Engineer: The target is a DUF1971 domain-containing protein from Alphaproteobacteria: MSDPDIQVSRAQPYRSTPIFDENSLPVALRERHDTKPGVWGLIRVLEGRLKLTILDPLYEAILEPDRPGVVIPQQPHFVTPIGAMKMQVDFYKEPPSTEP

The starting binder is a nanobody, numbered sequentially along its chain: QVQLVESGGGVVQPGRSLRLSCAASGSISGIYIMGWYRQAPGKQRELVASIYVDSDSTNYADSVKGRFTISRDNSKNTMYLQMNSLKPEDTAVYYCYALQFSSSDYSYGRVRTYWGQGTQVTVSS

Predicted structure:
Amino acid sequence: MSDPDIQVSRAQPYRSTPIFDENSLPVALRERHDTKPGVWGLIRVLEGRLKLTILDPLYEAILEPDRPGVVIPQQPHFVTPIGAMKMQVDFYKEPPSTEP
Amino acid sequence: QVQLVESGGGVVQPGRSLRLSCAASGSISGIYIMGWYRQAPGKQRELVASIYVDSDSTNYADSVKGRFTISRDNSKNTMYLQMNSLKPEDTAVYYCYALQFSSSDYSYGRVRTYWGQGTQVTVSS
Repeated sequence: MSDPDIQVSRAQPYRSTPIFDENSLPVALRERHDTKPGVWGLIRVLEGRLKLTILDPLYEAILEPDRPGVVIPQQPHFVTPIGAMKMQVDFYKEPPSTEP
Repeated sequence: QVQLVESGGGVVQPGRSLRLSCAASGSISGIYIMGWYRQAPGKQRELVASIYVDSDSTNYADSVKGRFTISRDNSKNTMYLQMNSLKPEDTAVYYCYALQFSSSDYSYGRVRTYWGQGTQVTVSS
């Protein structure tokens, strides 16, 4: 357990969005956008369901409380609520890991 | 647990090519992103290339676009990095990584990132 570089990465987010629901989710997140170079996004669904659309090429995934989304740096994407939901995005400067 | 083993590193002259491999084994269900980081002596790790497992959607650092290609084989447990037109500034230890979803705990939305031990690439002028 003394070699953190070769096992499970422990990443910490440097910024998070407010918690959004289907009414407060900003238009900017519902339209094509990406993150800065080197910046990963971890999309967490706290309640309900959220569709993540990855672009170029097109790929869709349904996100749920037990199934987050991960956005690779500079990958174009957007999100679409599926009914009532709550979500939050955490930003990381390395690949996300919520466990040690 | 997921184990990642890189191979294919070496010493080459500028302008030549190398192909790195990353073999994943163990409990590989739920891996949905794989990729490569690199770290040169005295520098921070930097992202090189990433791929979404299900869609094969790829992303590259600007410094390697047009020269490097990430890919996966049909078994989807081995990933490759084809490195063409190598330059001295590509000299680094290259680390394979994989992101895996896990939903077995109270903390919904758990994500684990695994790292390989690295393979040295040296481009000597």

Analyst: Every structure and binding change discussed here is a computed prediction, not an experimental observation.

Engineer: Does the binder edit I51F improve binding to the target?

Analyst: Yes, it is a predicted improvement, and the variant becomes the parent sequence. Position 51, in CDR2, only grazes target I72 with either side chain, and binder L47 loses its contact with target W40. The contacts don't explain the gain.

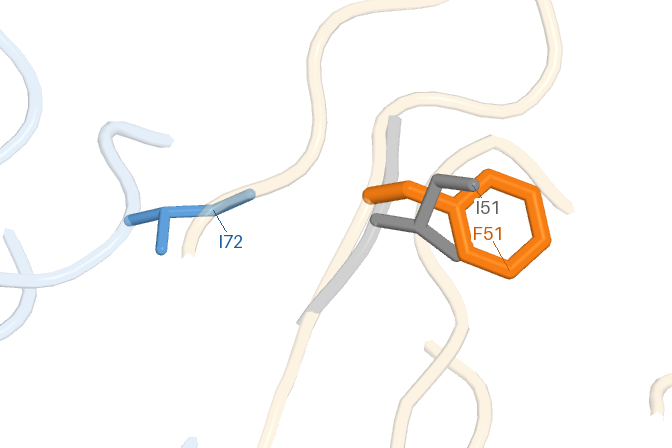
I51F beside target I72, with the old side chain in gray, the new one in orange and target residues in blue. The close-ups each come from a single predicted structure, whose polar contacts are dashed; only those that persist from model to model count as bonds in the text.

Engineer: What would you expect from D56E/S103R?

Analyst: Expect roughly unchanged binding, so the parent sequence stays. In CDR2, the longer E56 rests against target P57, which aspartate only brushed. In CDR3, S103 had no steady contact, while R103 forms a salt bridge with target D66, and binder F101 also reaches that residue. But R103 sits near target R67 too, so repulsion may offset the attraction.

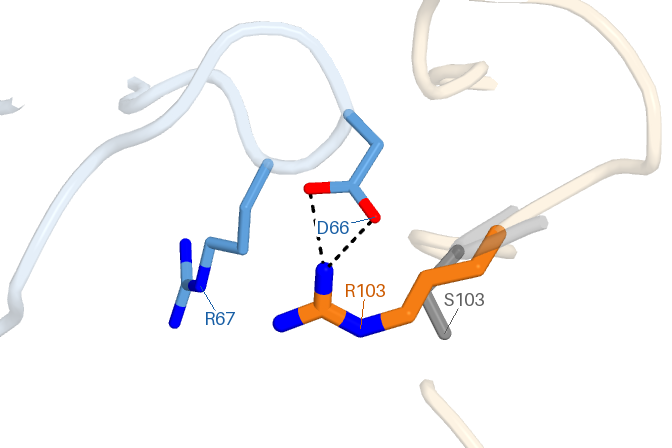
S103R near target D66 and R67.

Engineer: Does F101E/G109K undermine what the parent sequence does well?

Analyst: Yes, predicted binding falls sharply, and both CDR3 edits are dropped. E101 makes a salt bridge with target R67, which phenylalanine touched only lightly. However, K109 loses the backbone hydrogen bond that glycine made with target P65. That loss may outweigh the new charge pair, though the edits' effects can't be separated.

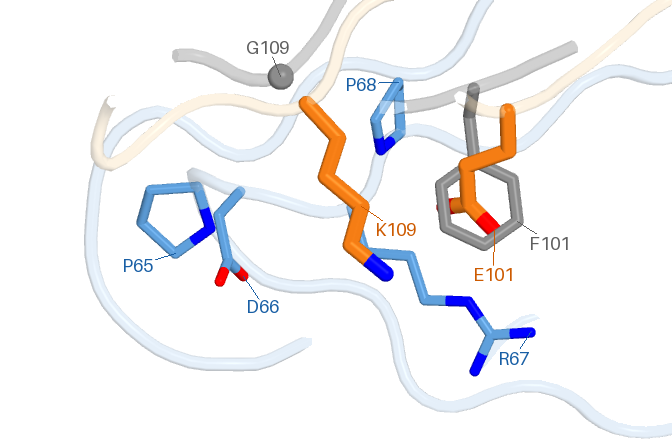
F101E and G109K by target P65, D66, R67 and P68.

Engineer: Is Y32F/S107M an improvement?

Analyst: Yes, the model favors it, and both edits join I51F in the parent sequence. In CDR1, F32 lies against target V70 as tyrosine did, without the hydroxyl. In CDR3, S107 skimmed target P65 and D66, and M107 skims only P65, while neighboring binder Y108 gains contact with that proline. A less polar ring beside valine or a better seated loop could help, but neither edit can take the credit alone.

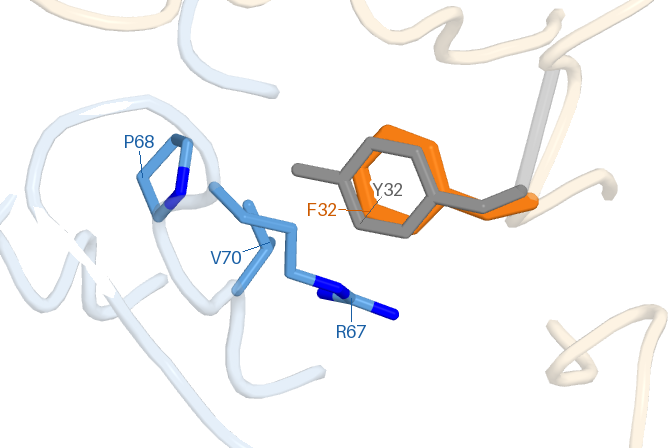
Y32F near target R67, P68 and V70.

Engineer: What should happen with I33T?

Analyst: Binding is likely to weaken, so the isoleucine stays. This CDR1 residue nestles against target W40, V70 and I72, a hydrophobic patch. The smaller, more polar threonine loses V70 and hardly reaches the others, while binder L99 shifts from V70 to W40. The patch seems to need a nonpolar side chain large enough to cover it.

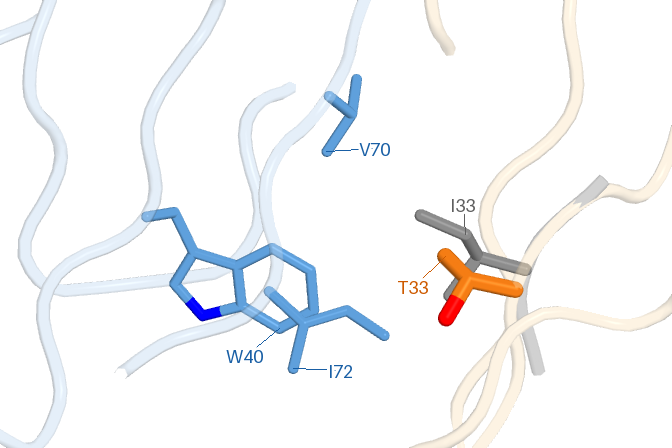
I33T against target W40, V70 and I72.

Engineer: Does I33R/N59D cost the parent sequence anything?

Analyst: Yes, it is predicted to be far worse and is discarded. The model can't place this variant reliably, so there are no new contacts to read. In the parent, binder I33 covers that hydrophobic patch and N59, in CDR2, leans on target I72. Both edits bring charge to a nonpolar surface, plausibly at a high cost in shedding water, but either could be responsible.

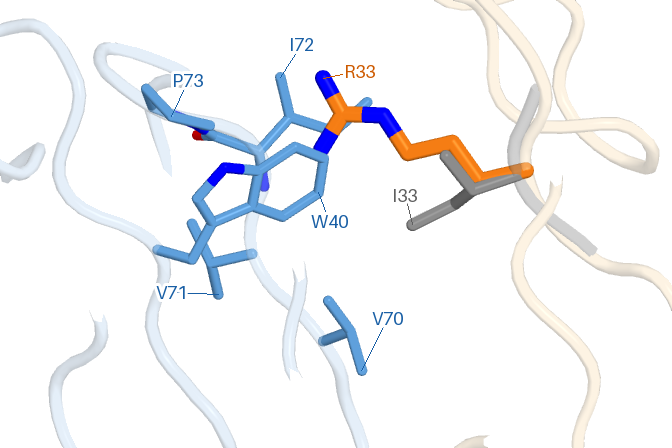
I33R laid onto the parent's pose, near target W40, V70 and I72.

Engineer: Does Y97R/Y108V make a better binder?

Analyst: No, the prediction is a large regression, with no trustworthy binding arrangement, and the parent sequence stands. Both edits remove CDR3 rings: binder Y97 lies against target W40 and P95, and Y108 against target L46 and P65. Aromatic faces suit such nonpolar partners, and a charged arginine or short valine may be a poor substitute. Their separate costs are unknown.

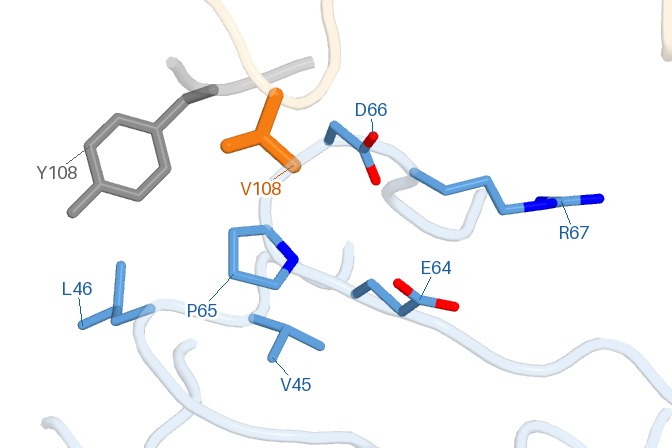
Y108V laid onto the parent's pose, near target L46 and P65.

Engineer: What do you expect of S57V/V111E?

Analyst: Expect much weaker binding, so neither edit is kept. In CDR2, V57 retains serine's contact with target P57 and adds target I54. In CDR3, E111 keeps part of valine's backbone hydrogen bonding to target T98, but presses an acidic side chain against nonpolar target V70, a possible source of the penalty. Elsewhere, binder Y52 and D54 lose target Y59, and binder Y108 loses target L46.

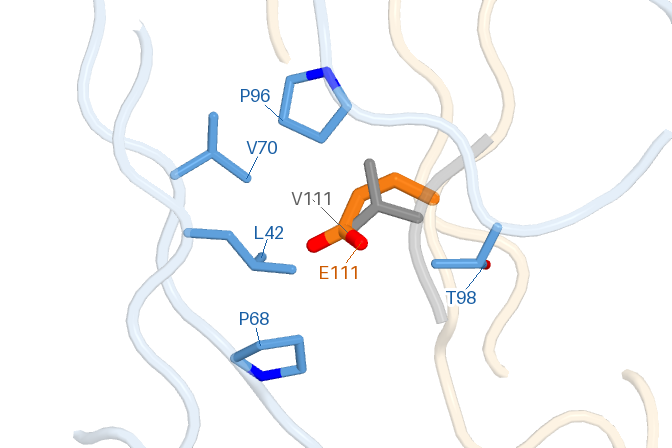
V111E among target L42, V70, P96 and T98.

Engineer: Does Y52I undercut the parent sequence?

Analyst: Yes, it weakens predicted binding and is not carried forward. Binder Y52, in CDR2, spans target I54, Y59, I72 and Q75 and hydrogen bonds to the backbone of target V70 and I72. Isoleucine keeps only the packing with I72. Binder L47 and L99 pick up target W40, but that apparently can't replace tyrosine's reach and hydrogen bonding.

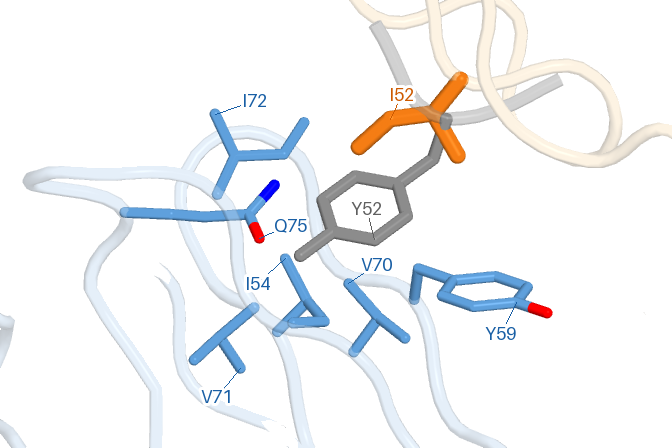
Y52I among target I54, Y59, V70, I72 and Q75.

Engineer: Does S55A/R110N improve binding?

Analyst: No, modelled binding is neither better nor worse, and the parent sequence is unchanged. In CDR2, A55 meets target Y59 as serine did. In CDR3, N110 stays against target E99 and adds a hydrogen bond to target T98, while binder N59 gains one to the backbone of target P73. Neither the serine hydroxyl nor the arginine charge appears essential.

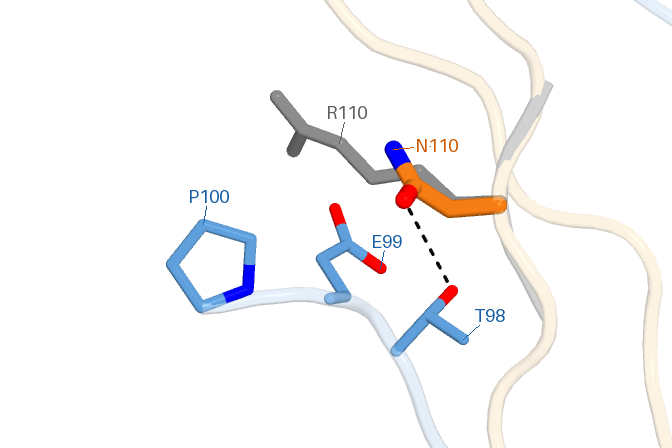
R110N by target T98, E99 and P100.

Engineer: What would S57F/G109P do?

Analyst: Expect weaker binding, probably, so both are left out. Binder F57 contacts target P57 as serine did, finding no new partner. Binder P109 touches target P68 but loses glycine's backbone hydrogen bond to target P65, and binder Y108 loses P65 as well. Proline has no amide hydrogen to donate, yet lysine also lost this bond, so the loop may depend on glycine's shape. Neither replacement is seen alone.

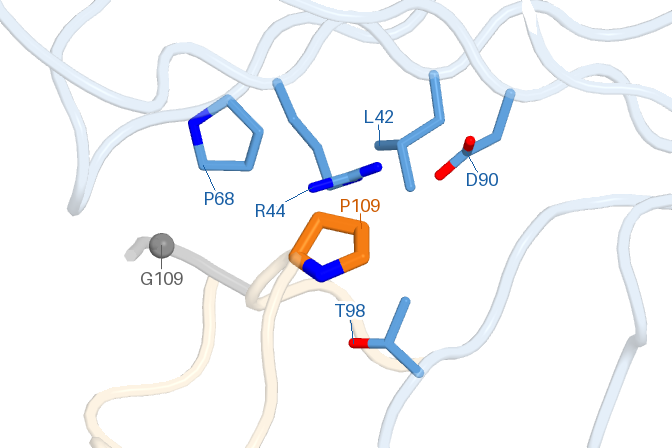
G109P near target L42, P68 and T98, with the old binder laid onto the new pose.

Engineer: Does Y108T/V111L erode the parent sequence's hold on the target?

Analyst: Yes, the computed binding is weaker, and the pair is dropped. Binder L111 keeps the backbone bonds to target T98 and adds packing with target V70 and P96. But T108 has no steady contact where tyrosine met target L46 and P65. Hydrogen bonds from binder G109 to target P65 and binder T113 to target S97 also disappear. The missing ring may loosen CDR3, though leucine could contribute.

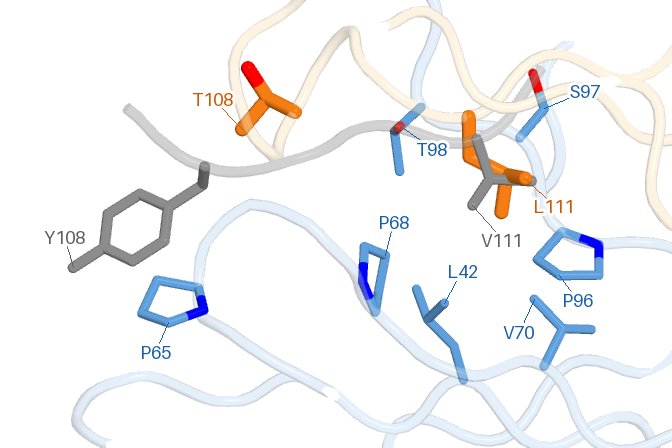
Y108T and V111L near target P65, V70, P96 and T98.

Engineer: Is S50R an improvement?

Analyst: No, it is a large predicted regression, so serine stays. Binder S50, in CDR2, sits against target I72, and with arginine the model finds no dependable way to seat the binder. A long, charged side chain probably can't be accommodated so close to this hydrophobic surface.

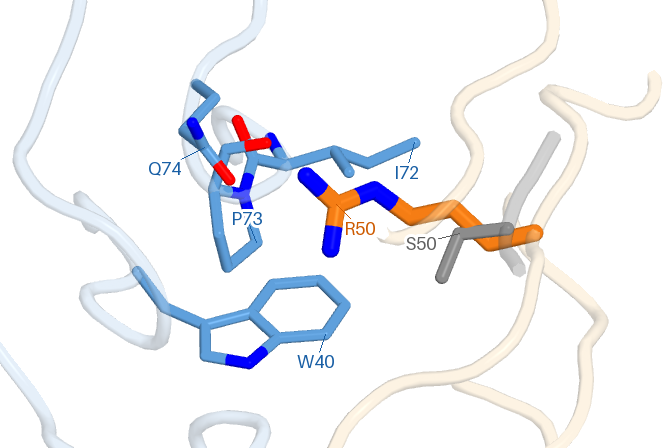
S50R laid onto the parent's pose, near target W40, I72 and P73.

Engineer: What would you expect with V111A?

Analyst: Expect much weaker binding, so valine is retained. Binder A111 preserves the backbone hydrogen bonds to target T98, and the only contact lost is the bond from binder T113 to target S97. That hardly explains so large a drop. Valine's branched side chain may help hold this stretch of CDR3 in an extended shape alongside the target.

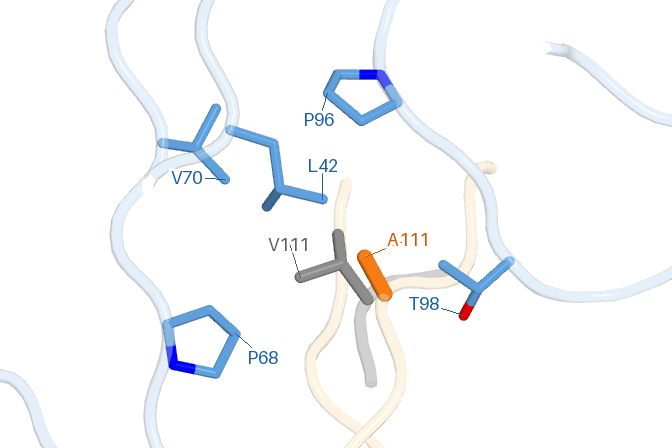
V111A among target L42, V70, P96 and T98.

Engineer: Does F32Y/S50R undermine the parent sequence?

Analyst: Yes, severely in the prediction, and it is set aside. The parent has binder F32 against target V70 and binder S50 against target I72, but the variant's placement is too uncertain to read. S50R alone has the same result, so this says little about restoring the tyrosine.

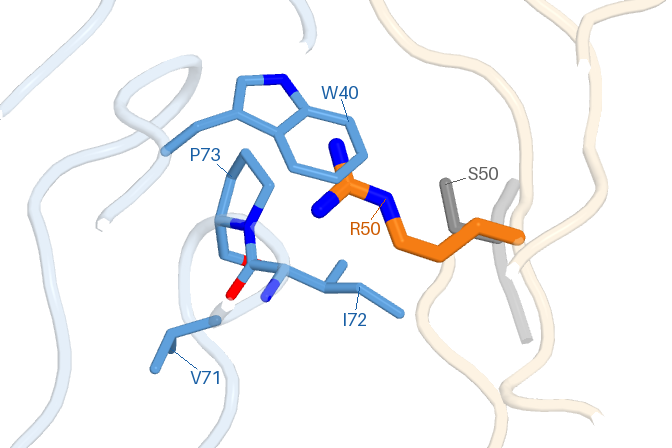
S50R laid onto the parent's pose, beside target W40, V71, I72 and P73.

Engineer: Does F51L represent an improvement?

Analyst: No, predicted binding is about level, and phenylalanine stays. Binder L51 makes the same glancing contact with target I72. Binder L47 regains target W40, while binder Y52 loses target Y59. Since leucine does about as well, the earlier gain over isoleucine doesn't seem to require an aromatic ring.

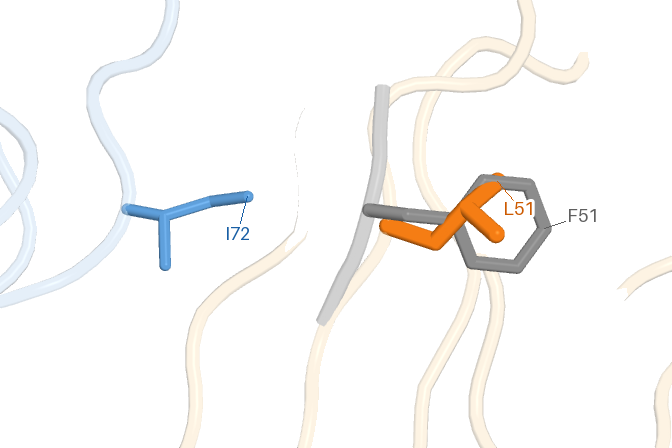
F51L beside target I72.

Engineer: What should I expect from Y52W/F101G?

Analyst: Expect far weaker binding, leaving the parent sequence in place. Binder W52 still meets target I54, I72 and Q75 but loses tyrosine's hydrogen bonds to the target backbone, and binder residues 52, 54 and 55 all lose target Y59. Binder G101 gives up phenylalanine's packing with target R67 and P68. New contacts with target W40, V70 and V8 don't compensate. Both edits plausibly hurt, in unknown proportions.

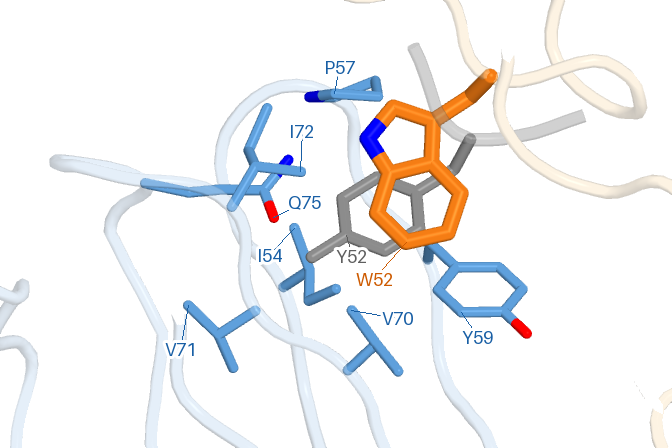
Y52W among target I54, Y59, V70, I72 and Q75.

Engineer: Which design comes out best overall?

Analyst: The one carrying Y32F/I51F/S107M, which has a confidently modelled interface and is predicted to bind far better than the start: QVQLVESGGGVVQPGRSLRLSCAASGSISGIFIMGWYRQAPGKQRELVASFYVDSDSTNYADSVKGRFTISRDNSKNTMYLQMNSLKPEDTAVYYCYALQFSSSDYMYGRVRTYWGQGTQVTVSS

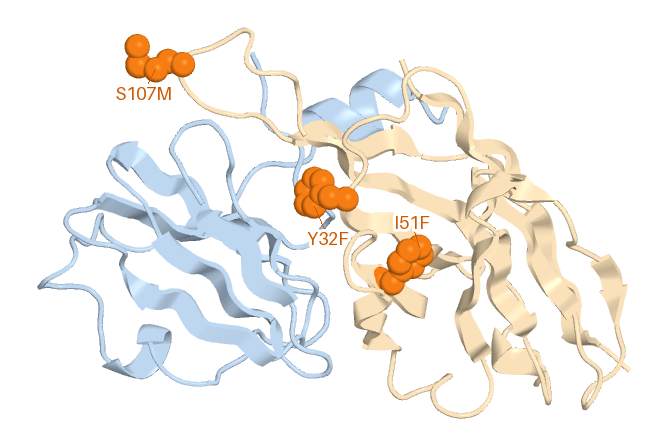
The final complex, with the target in pale blue, the binder in pale orange and side chains that differ from the start as orange spheres.

Engineer: What does this target want from a binder?

Analyst: The predictions favor close, uncharged coverage of target W40, V70 and I72. On the binder, that means a sizeable nonpolar residue such as isoleucine at 33, a small one such as serine at 50, and tyrosine at 52 for both packing and hydrogen bonds to the target backbone. Phenylalanine or leucine suits binder position 51, and F32 with M107 is favored as a pair.

In CDR3, they favor valine at 111, whose backbone pairs with target T98. On the less certain evidence of paired edits, they also favor glycine at 109, bonded to target P65, and rings at 97, 101 and 108 against the target's prolines and their neighbors. Binder positions 55, 56, 103 and 110 look more tolerant.

Avoid bringing charge onto the hydrophobic patch, shrinking binder I33 or V111, or giving up hydrogen bonds to the target backbone. Neither variant that adds a salt bridge near target D66 and R67 improves predicted binding.